Recognition of a helical surface on a Salipaludibacillus FHA domain-containing protein

The surface covered by the binder is formed mainly by helices of the target, an FHA domain-containing protein from Salipaludibacillus. Lysines and arginines line one part of it, and aromatic and small side chains lie alongside them. No binding measurements enter this account, and every structure and outcome is a prediction.

The target sequence, which may represent a single domain of the protein, is: MGLDMYLIKKDLVEPDQISNEHVVLYWRKANQIHHWFVTNIQEGVDECGMFEVTFQDLTKLYHCCRSVLRQNERAPYLLPTKEGFFFGSTEYDQYFFYEIKRTKVELRNLLATFDFNKEKLYYTSWW

The starting design, a minibinder of 76 residues, is: DDEDDDEEKEYAIRLLERRRRRAPPEERRPIEAMLELLRSGPPGDRRARLAAIKARFPTDSEEIRQLFEFLFVFLD

Backbone model:
């Protein structure tokens, strides 16, 4: 039970239809990252939908992560936590920053290697 | 801070070195120019210098185009 989050390379109608071969990036209870997607990609709608994300979108998230890692005190302003049912801790602690670092590294690789001209990426969550 | 920027620069350099090793001869010149940009002295105006490199090497190569896009991400 709790927040599951995915970047996938296929438009899936329901998250329970997601297979490992389509998952590009996965998060569990990374509520600050989910909040970023809700705010910047989903226009505030948080109803377990599916939303296309672009190279430019992921570049913005990458820079947010990078900025927070450069100056940790900016975390509540750039990547604020979000409360929700089983969304995980909203503390700005070592686990928060670990997740930001992992996200930065994964997005860096994705931006360097994924062919956005051949395939599309979608963000979806299940909670 | 400087540690995070060093990590990103090192990643970019190693990526470019890997791509250069497998690149056909016509693709090596732009990759070498990108490497020189990352390795050369003061960081000032790196985005403008990257744009100039891109203009010097017009290409149909998707791999080279992707490398330029990627580097523009890292040269904040």
């Amino acid at each position: 039970m709790g927040l599951d989050m995915y970047l996938i390379k296929k438009d899936l109608v329901e998250p329970d239809q997601i297979s490992n071969e389509h998952v590009v990036l996965y998060w569990r209870k990374a509520n600050q990252i989910h909040h970023w997607f809700v705010t910047n990609i989903q226009e505030g709608v948080d109803e377990c939908g599916m939303f296309e994300v672009t190279f430019q979108d992921l570049t913005k998230l990458y820079h947010c992560c990078r900025s927070v890692l450069r100056q940790n005190e900016r975390a509540p302003y750039l990547l604020p936590t979000k409360e929700g049912f089983f969304f995980g801790s909203t503390e700005y602690d070592q686990y928060f920053f670990y997740e930001i670092k992992r996200t930065k590294v994964e997005l860096r690789n994705l931006l360097a290697t994924f062919d956005f001209n051949k395939e599309k990426l979608y963000y979806t969550s299940w909670w | 801070d400087d540690e995070d920027d060093d990590e990103e620069k090192e990643y970019a350099i190693r990526l470019l070195e890997r791509r250069r090793r497998r690149a056909p001869p016509e693709e090596r010149r732009p990759i070498e120019a990108m490497l020189e940009l990352l390795r050369s002295g003061p960081p000032g105006d790196r985005r403008a210098r990257l744009a100039a490199i891109k203009a010097r090497f017009p290409t149909d190569s998707e791999e080279i185009r992707q490398l330029f896009e990627f580097l523009f991400v890292f040269l904040d």

The binder meets the target through its first and fourth helices. Each design below makes one edit to the baseline, the best design up to that point, and is compared with it. The starting design is the first baseline.

Design 1. The edit Q66L replaces a glutamine in the binder's fourth helix that hydrogen-bonds to the backbone of target A112. Predicted binding is much weaker, and the edit is discarded. The model gives no reliable placement of the binder, so new contacts cannot be described. Leucine has no polar side-chain group, and the likely cost is leaving the target's backbone without a hydrogen-bonding partner.

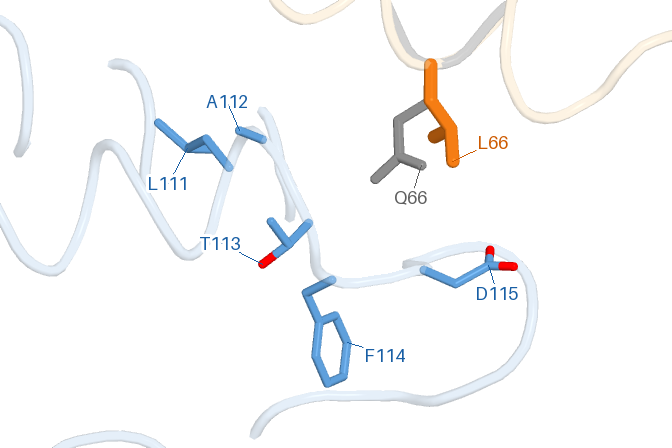
Q66L, laid onto the baseline pose near target L111 to D115, with the old side chain gray, the new one orange and target residues blue. Throughout, dashed lines are the polar contacts of just the one model drawn; the description keeps to bonds found in a majority of the models.

Design 2. D76Q alters the binder's last residue, which lies in a loop and only grazes target H63. Predicted binding is essentially unchanged, and the baseline stays. The glutamine rests against H63 and hydrogen-bonds to it, while binder D4 gains contact with target K104. An added hydrogen bond at a chain end may be worth little, since water can make much the same bond.

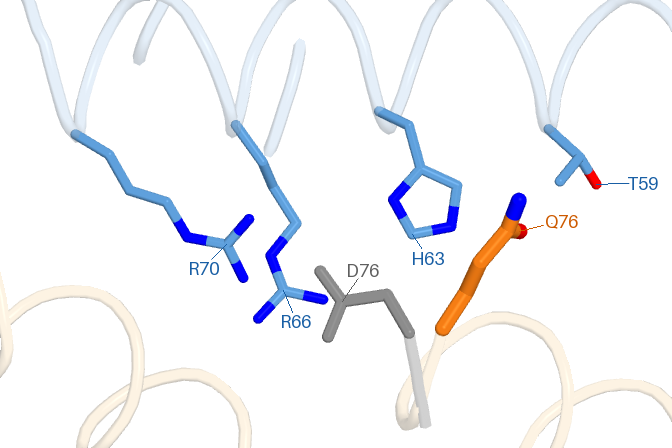
D76Q with target T59, H63, R66 and R70.

Design 3. V73Y changes a fourth-helix valine whose side chain nestles against target F55, T59 and Y62 and whose backbone hydrogen-bonds to target H63. The edit is predicted to impair binding and is not kept. No dependable pose emerges. The valine already has close neighbors, and a tyrosine ring is probably too large to fit among them without displacing the helix.

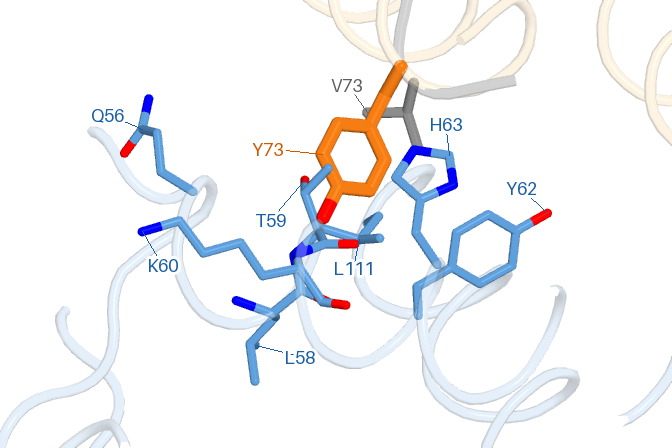
V73Y, superimposed on the baseline pose, with target residues including T59, Y62, H63 and L111.

Design 4. In the binder's first helix, E7 forms salt bridges with target K101 and K104, and E7Q turns its carboxylate into an amide. The predicted effect is strongly negative, so the glutamate remains. The arrangement of the complex becomes uncertain. Because glutamine has nearly the same size and shape, the result points to the negative charge as the property these lysines require.

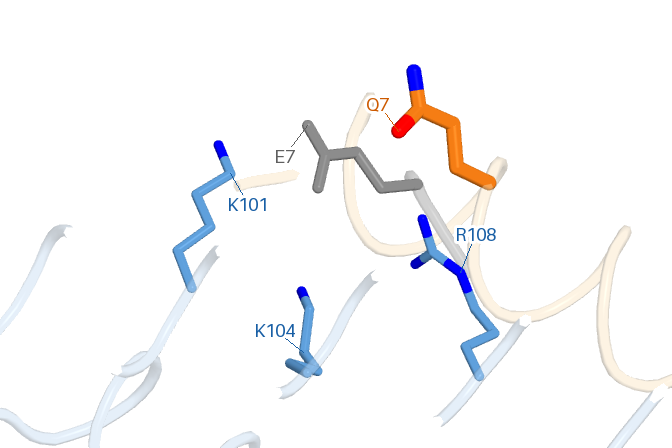
E7Q with target K101, K104 and R108.

Design 5. F70D substitutes aspartate for a fourth-helix phenylalanine that lies against target R108 and A112. This edit is predicted to impair binding severely and is dropped. The binder no longer has a well-defined position. Although an arginine is nearby, the site seems to call for nonpolar bulk: a short carboxylate cannot cover the methyl group of A112 or the aliphatic stem of R108, and it is costly to remove from water.

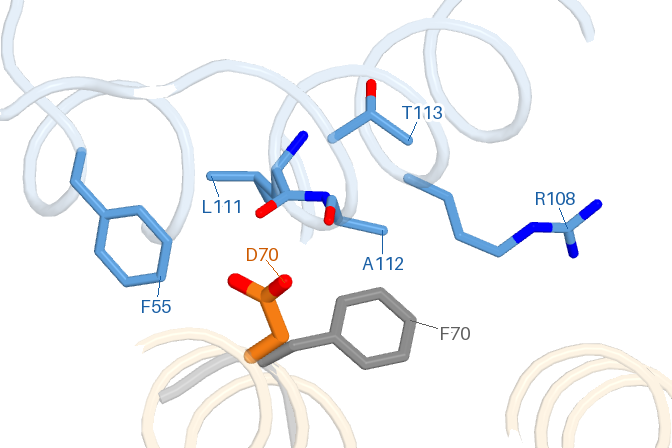
F70D, overlaid on the baseline pose, with target F55, R108, L111, A112 and T113.

Design 6. F70M puts methionine in place of the same phenylalanine, the binder's contact with target R108 and A112. The predicted effect is neutral, and the baseline retains F70. Methionine keeps the contact with A112 but not that with R108, and binder R19 gains a hydrogen bond to the A112 backbone. Taken with the aspartate result, this suggests that a sizable hydrophobic side chain matters more than aromaticity, though the new bond may offset some loss.

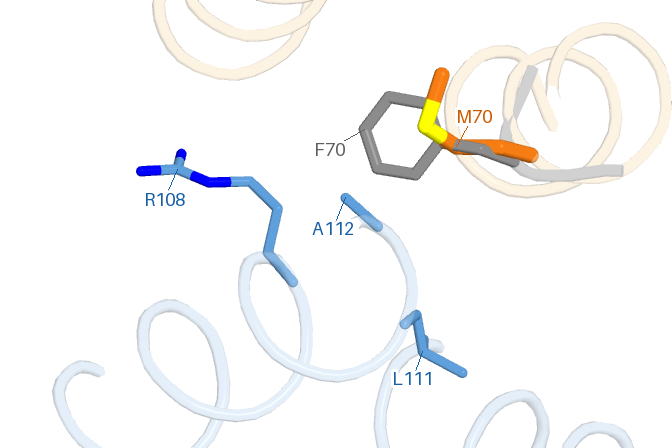
F70M with target R108, L111 and A112.

Design 7. V73D places an acid at the binder position that meets target F55, T59 and Y62. Predicted binding is far weaker, and the valine stays. The model cannot settle on a pose. Aspartate is close to valine in size, so crowding is an unlikely cause; more plausibly, its charge is poorly accommodated against this largely nonpolar patch.

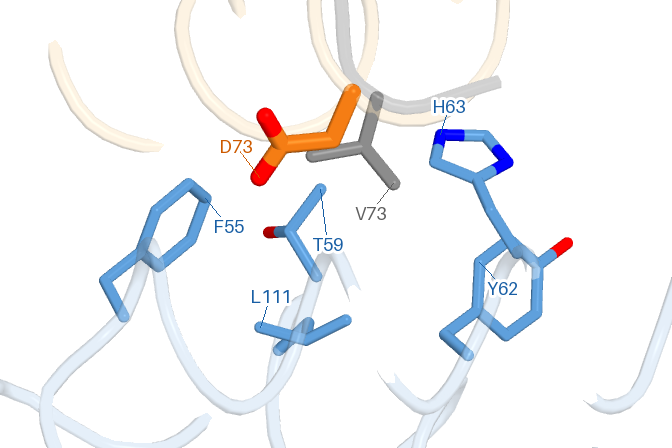
V73D, set on the baseline pose, with target F55, T59, Y62, H63 and L111.

Design 8. R65F exchanges a fourth-helix arginine, in only marginal contact with target N117, for phenylalanine. The predicted effect is large and negative, and the edit is set aside. No trustworthy pose is obtained, and so faint an original contact does not explain the result. The arginine may help support the binder's own structure, but that is conjecture.

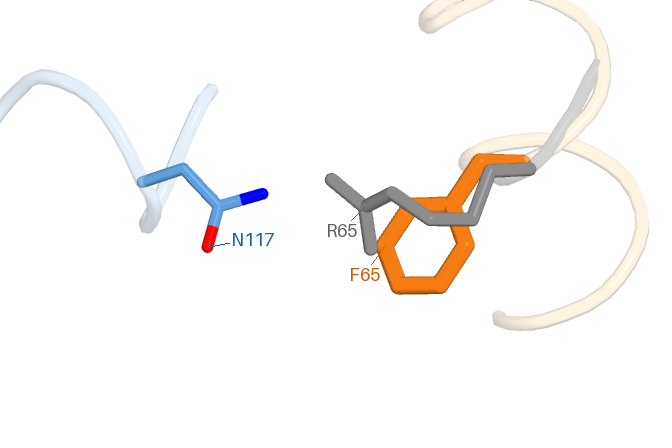
R65F, laid onto the baseline pose, with target N117.

Design 9. V73A shortens the binder side chain that sits against target F55, T59 and Y62. It is predicted to impair binding greatly and is not carried forward. The binder's placement is again unresolved. Alanine is nonpolar and favors helices, but it probably leaves a gap where valine's methyl groups lie. With larger, charged and smaller replacements all faring poorly, this site appears to select for both size and nonpolar character.

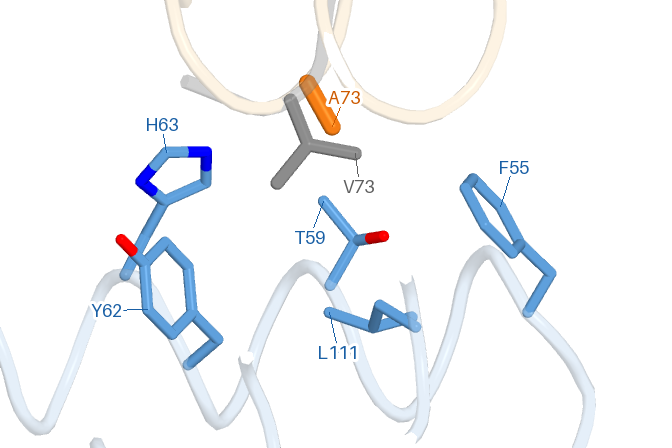
V73A, superimposed on the baseline pose, with target F55, T59, Y62, H63 and L111.

Design 10. Q66R introduces arginine for the binder glutamine that hydrogen-bonds to the backbone of target A112. Predicted binding is stronger, and this design becomes the baseline. The arginine gives up the bond to A112 and lies against D115, in the target loop beyond the helix. The end of a helix exposes backbone carbonyls, and here an acidic residue follows close by. A long, positively charged hydrogen-bond donor plausibly suits that setting, which would also account for the poor showing of leucine.

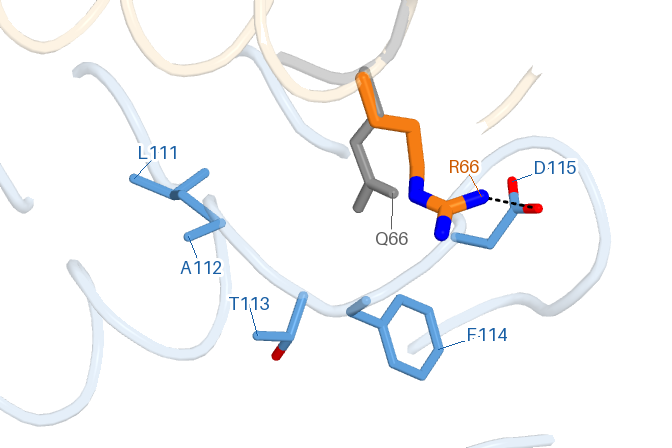
Q66R with target L111, A112, T113, F114 and D115.

Design 11. On the baseline that now carries Q66R, E69D shortens a fourth-helix glutamate that rests on target F55. Predicted binding stays about the same, and the edit is not adopted. The aspartate scarcely reaches the ring. Close contact between this position and F55 therefore seems to contribute little.

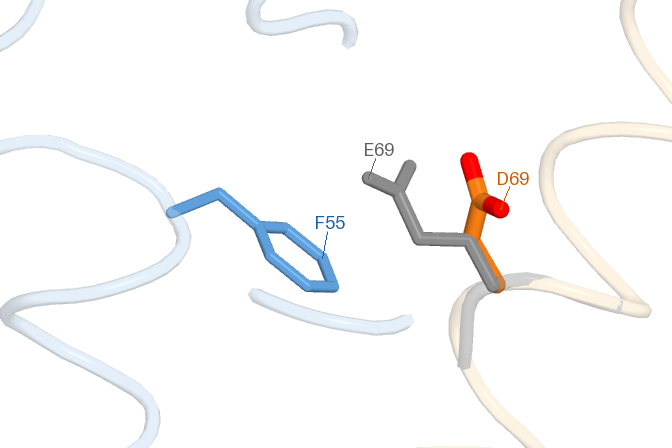
E69D with target F55.

Design 12. Y11M replaces a first-helix tyrosine that lies along target R108 and hydrogen-bonds to target N109. The predicted effect is sharply negative, so the tyrosine is retained. The model offers no credible pose. Methionine supplies hydrophobic bulk but has neither a flat ring to lay against the arginine nor a hydroxyl for the asparagine, and either loss could be responsible.

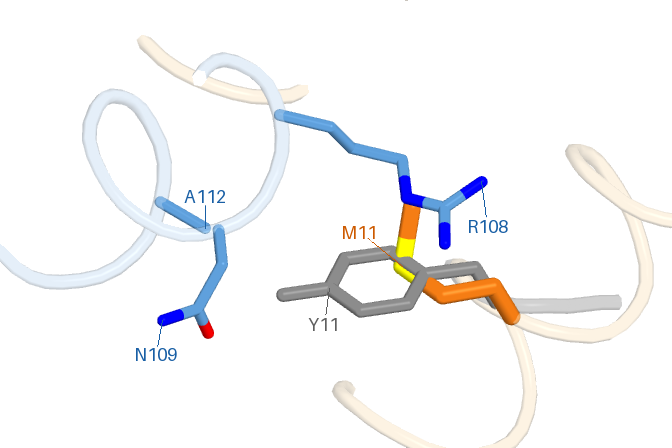
Y11M, overlaid on the baseline pose, with target R108, N109 and A112.

Design 13. Y11N tries a small polar residue in place of the same binder tyrosine, the partner of target R108 and N109. Predicted binding is much weaker, and the baseline stands. The complex again lacks a reliable geometry. Asparagine can form hydrogen bonds, but it is probably too short to reach N109 and cover R108. Neither bulk nor polarity alone appears to replace tyrosine's combination of ring, reach and hydroxyl.

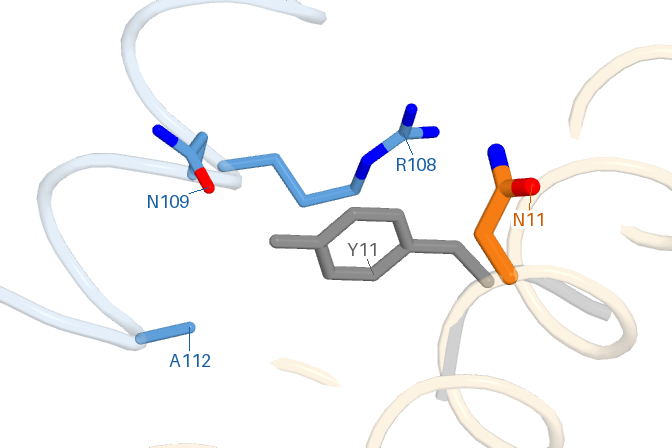
Y11N, set on the baseline pose, with target R108, N109 and A112.

Design 14. D2A removes an acid near the start of the binder's first helix that has no persistent contact with the target. The edit is predicted to leave binding about as it is and is not kept. The alanine also makes no steady contact, although neighboring D1 gains a backbone-to-backbone hydrogen bond with target R70. The contrast with E7Q suggests that an acid matters where it pairs with a basic residue, and much less as part of the binder's net charge.

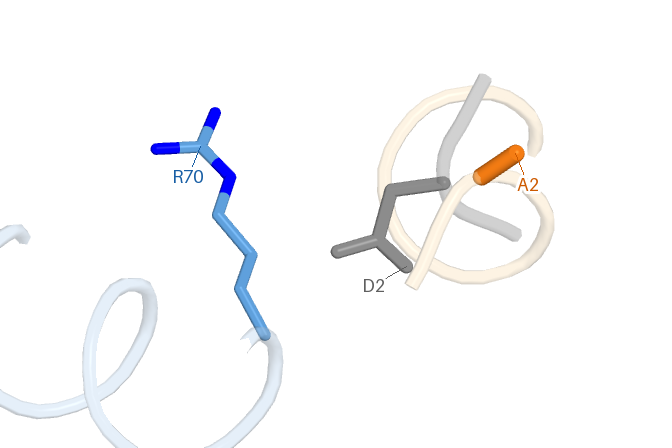
D2A with target R70.

Design 15. F74I changes a fourth-helix phenylalanine whose backbone hydrogen-bonds to target R66. The edit is predicted to improve binding greatly, and it joins Q66R in the new baseline. Isoleucine preserves the backbone bond, while binder D4 gains close contact with target R66 and a salt bridge with target R70. The smaller side chain may let the first helix settle more closely against the target. That explanation is tentative, since the edited residue itself shows no new contact.

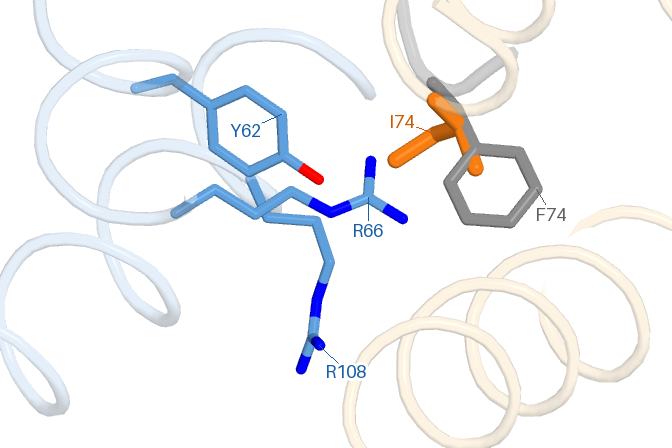
F74I with target Y62, R66 and R108.

Design 16. E8D shortens a first-helix glutamate that hydrogen-bonds to target Y62, lies against target R66, K104 and R108, and forms salt bridges with K104 and R108. Predicted binding is little changed, and E8 stays in the baseline. Aspartate keeps these interactions except for the contact with R66. Binder D4 shifts from target R66 and R70 to K101, and binder I74 comes against target Y62. The basic surface seems to offer the acids alternative partners, which also cautions against crediting the gain from F74I to the D4 contacts alone.

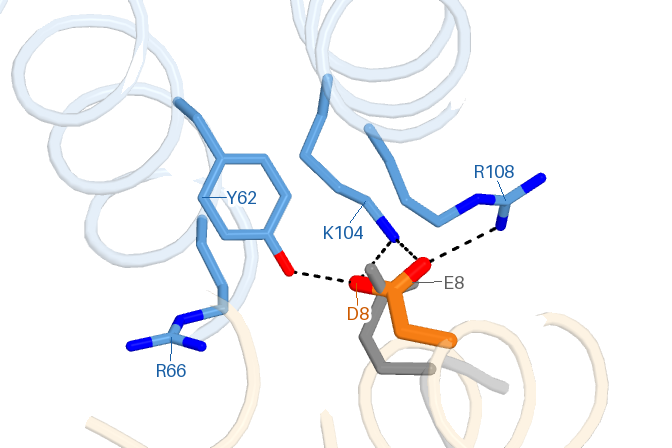
E8D with target Y62, R66, K104 and R108.

Design 17. E69Y puts an aromatic ring at the binder position where glutamate rests on target F55. The predicted effect is negative, and the edit is discarded. The tyrosine only brushes F55. Binder Y11 loses contact with target A112, and binder R66 loses a hydrogen bond to the backbone of target T113 while gaining a salt bridge with D115; binder D1 also meets target R70. Since aspartate gives up close contact with F55 at no evident cost, the likelier causes are the added bulk or lost charge and the accompanying rearrangement.

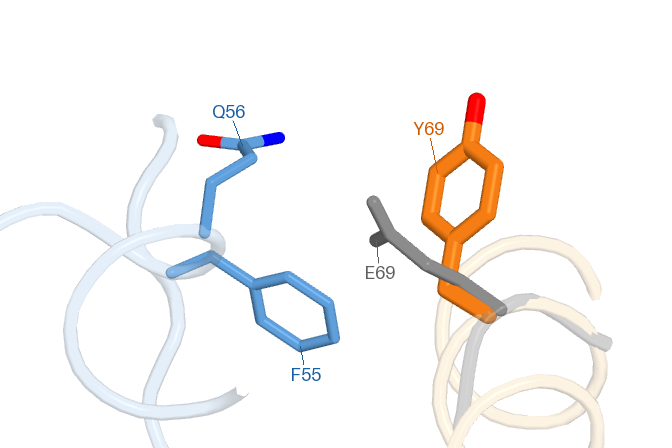
E69Y with target F55 and Q56.

Design 18. E36D shortens a glutamate in the binder's second helix that makes no lasting contact with the target. The predicted effect is negligible, and the baseline is unchanged. The aspartate likewise stays clear of the target, as might be expected for a conservative edit away from the interface.

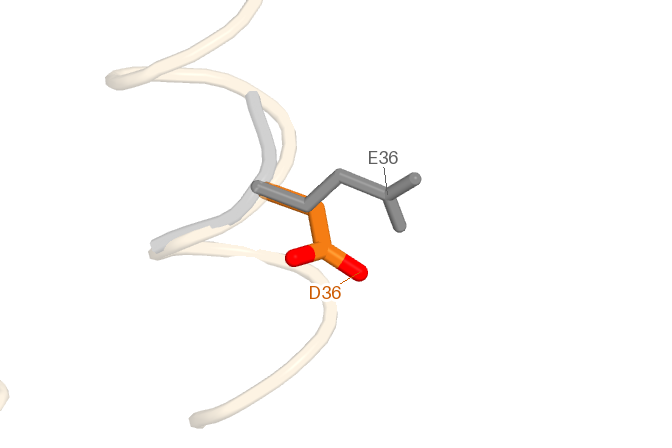
E36D, with no target residue near enough to be drawn.

The best design overall is design 15, which carries Q66R and F74I. Its predicted binding is much stronger than that of the starting design, and its interface is modelled with confidence.

Its sequence is: DDEDDDEEKEYAIRLLERRRRRAPPEERRPIEAMLELLRSGPPGDRRARLAAIKARFPTDSEEIRRLFEFLFVILD

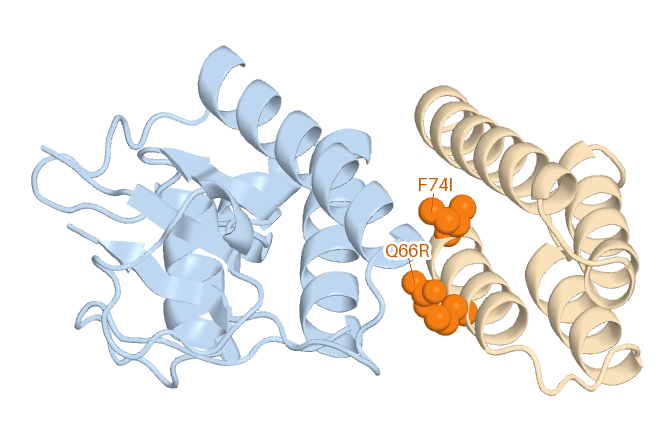
The whole final complex, with the target pale blue, the binder pale orange and the side chains that differ from the start as orange spheres.

For this target, the predictions favor an acidic first helix facing the basic residues R66, R70, K101, K104 and R108. Binder D4, D5, E7 and E8 supply the charges. Position 7 appears to need its carboxylate, whereas position 8 accepts either acid. Beside them, binder position 11 is best served by tyrosine, which covers target R108, N109 and A112 and hydrogen-bonds to N109.

On the binder's fourth helix, the predictions favor closely fitted nonpolar side chains: valine at 73 against target F55, T59 and Y62, phenylalanine or methionine at 70 over target A112, and isoleucine rather than phenylalanine at 74. Arginine is preferred at binder position 66, where in the final model it hydrogen-bonds to the backbone of target T113 and F114 and lies against D115.

The predictions argue against neutralizing binder E7, placing aspartate at 70 or 73, enlarging or shrinking V73, and replacing Y11 with methionine or asparagine. They also disfavor leucine at 66, tyrosine at 69 and, for reasons the contacts leave unclear, phenylalanine at 65. The edits tried at binder positions 2, 36 and 76 make little predicted difference.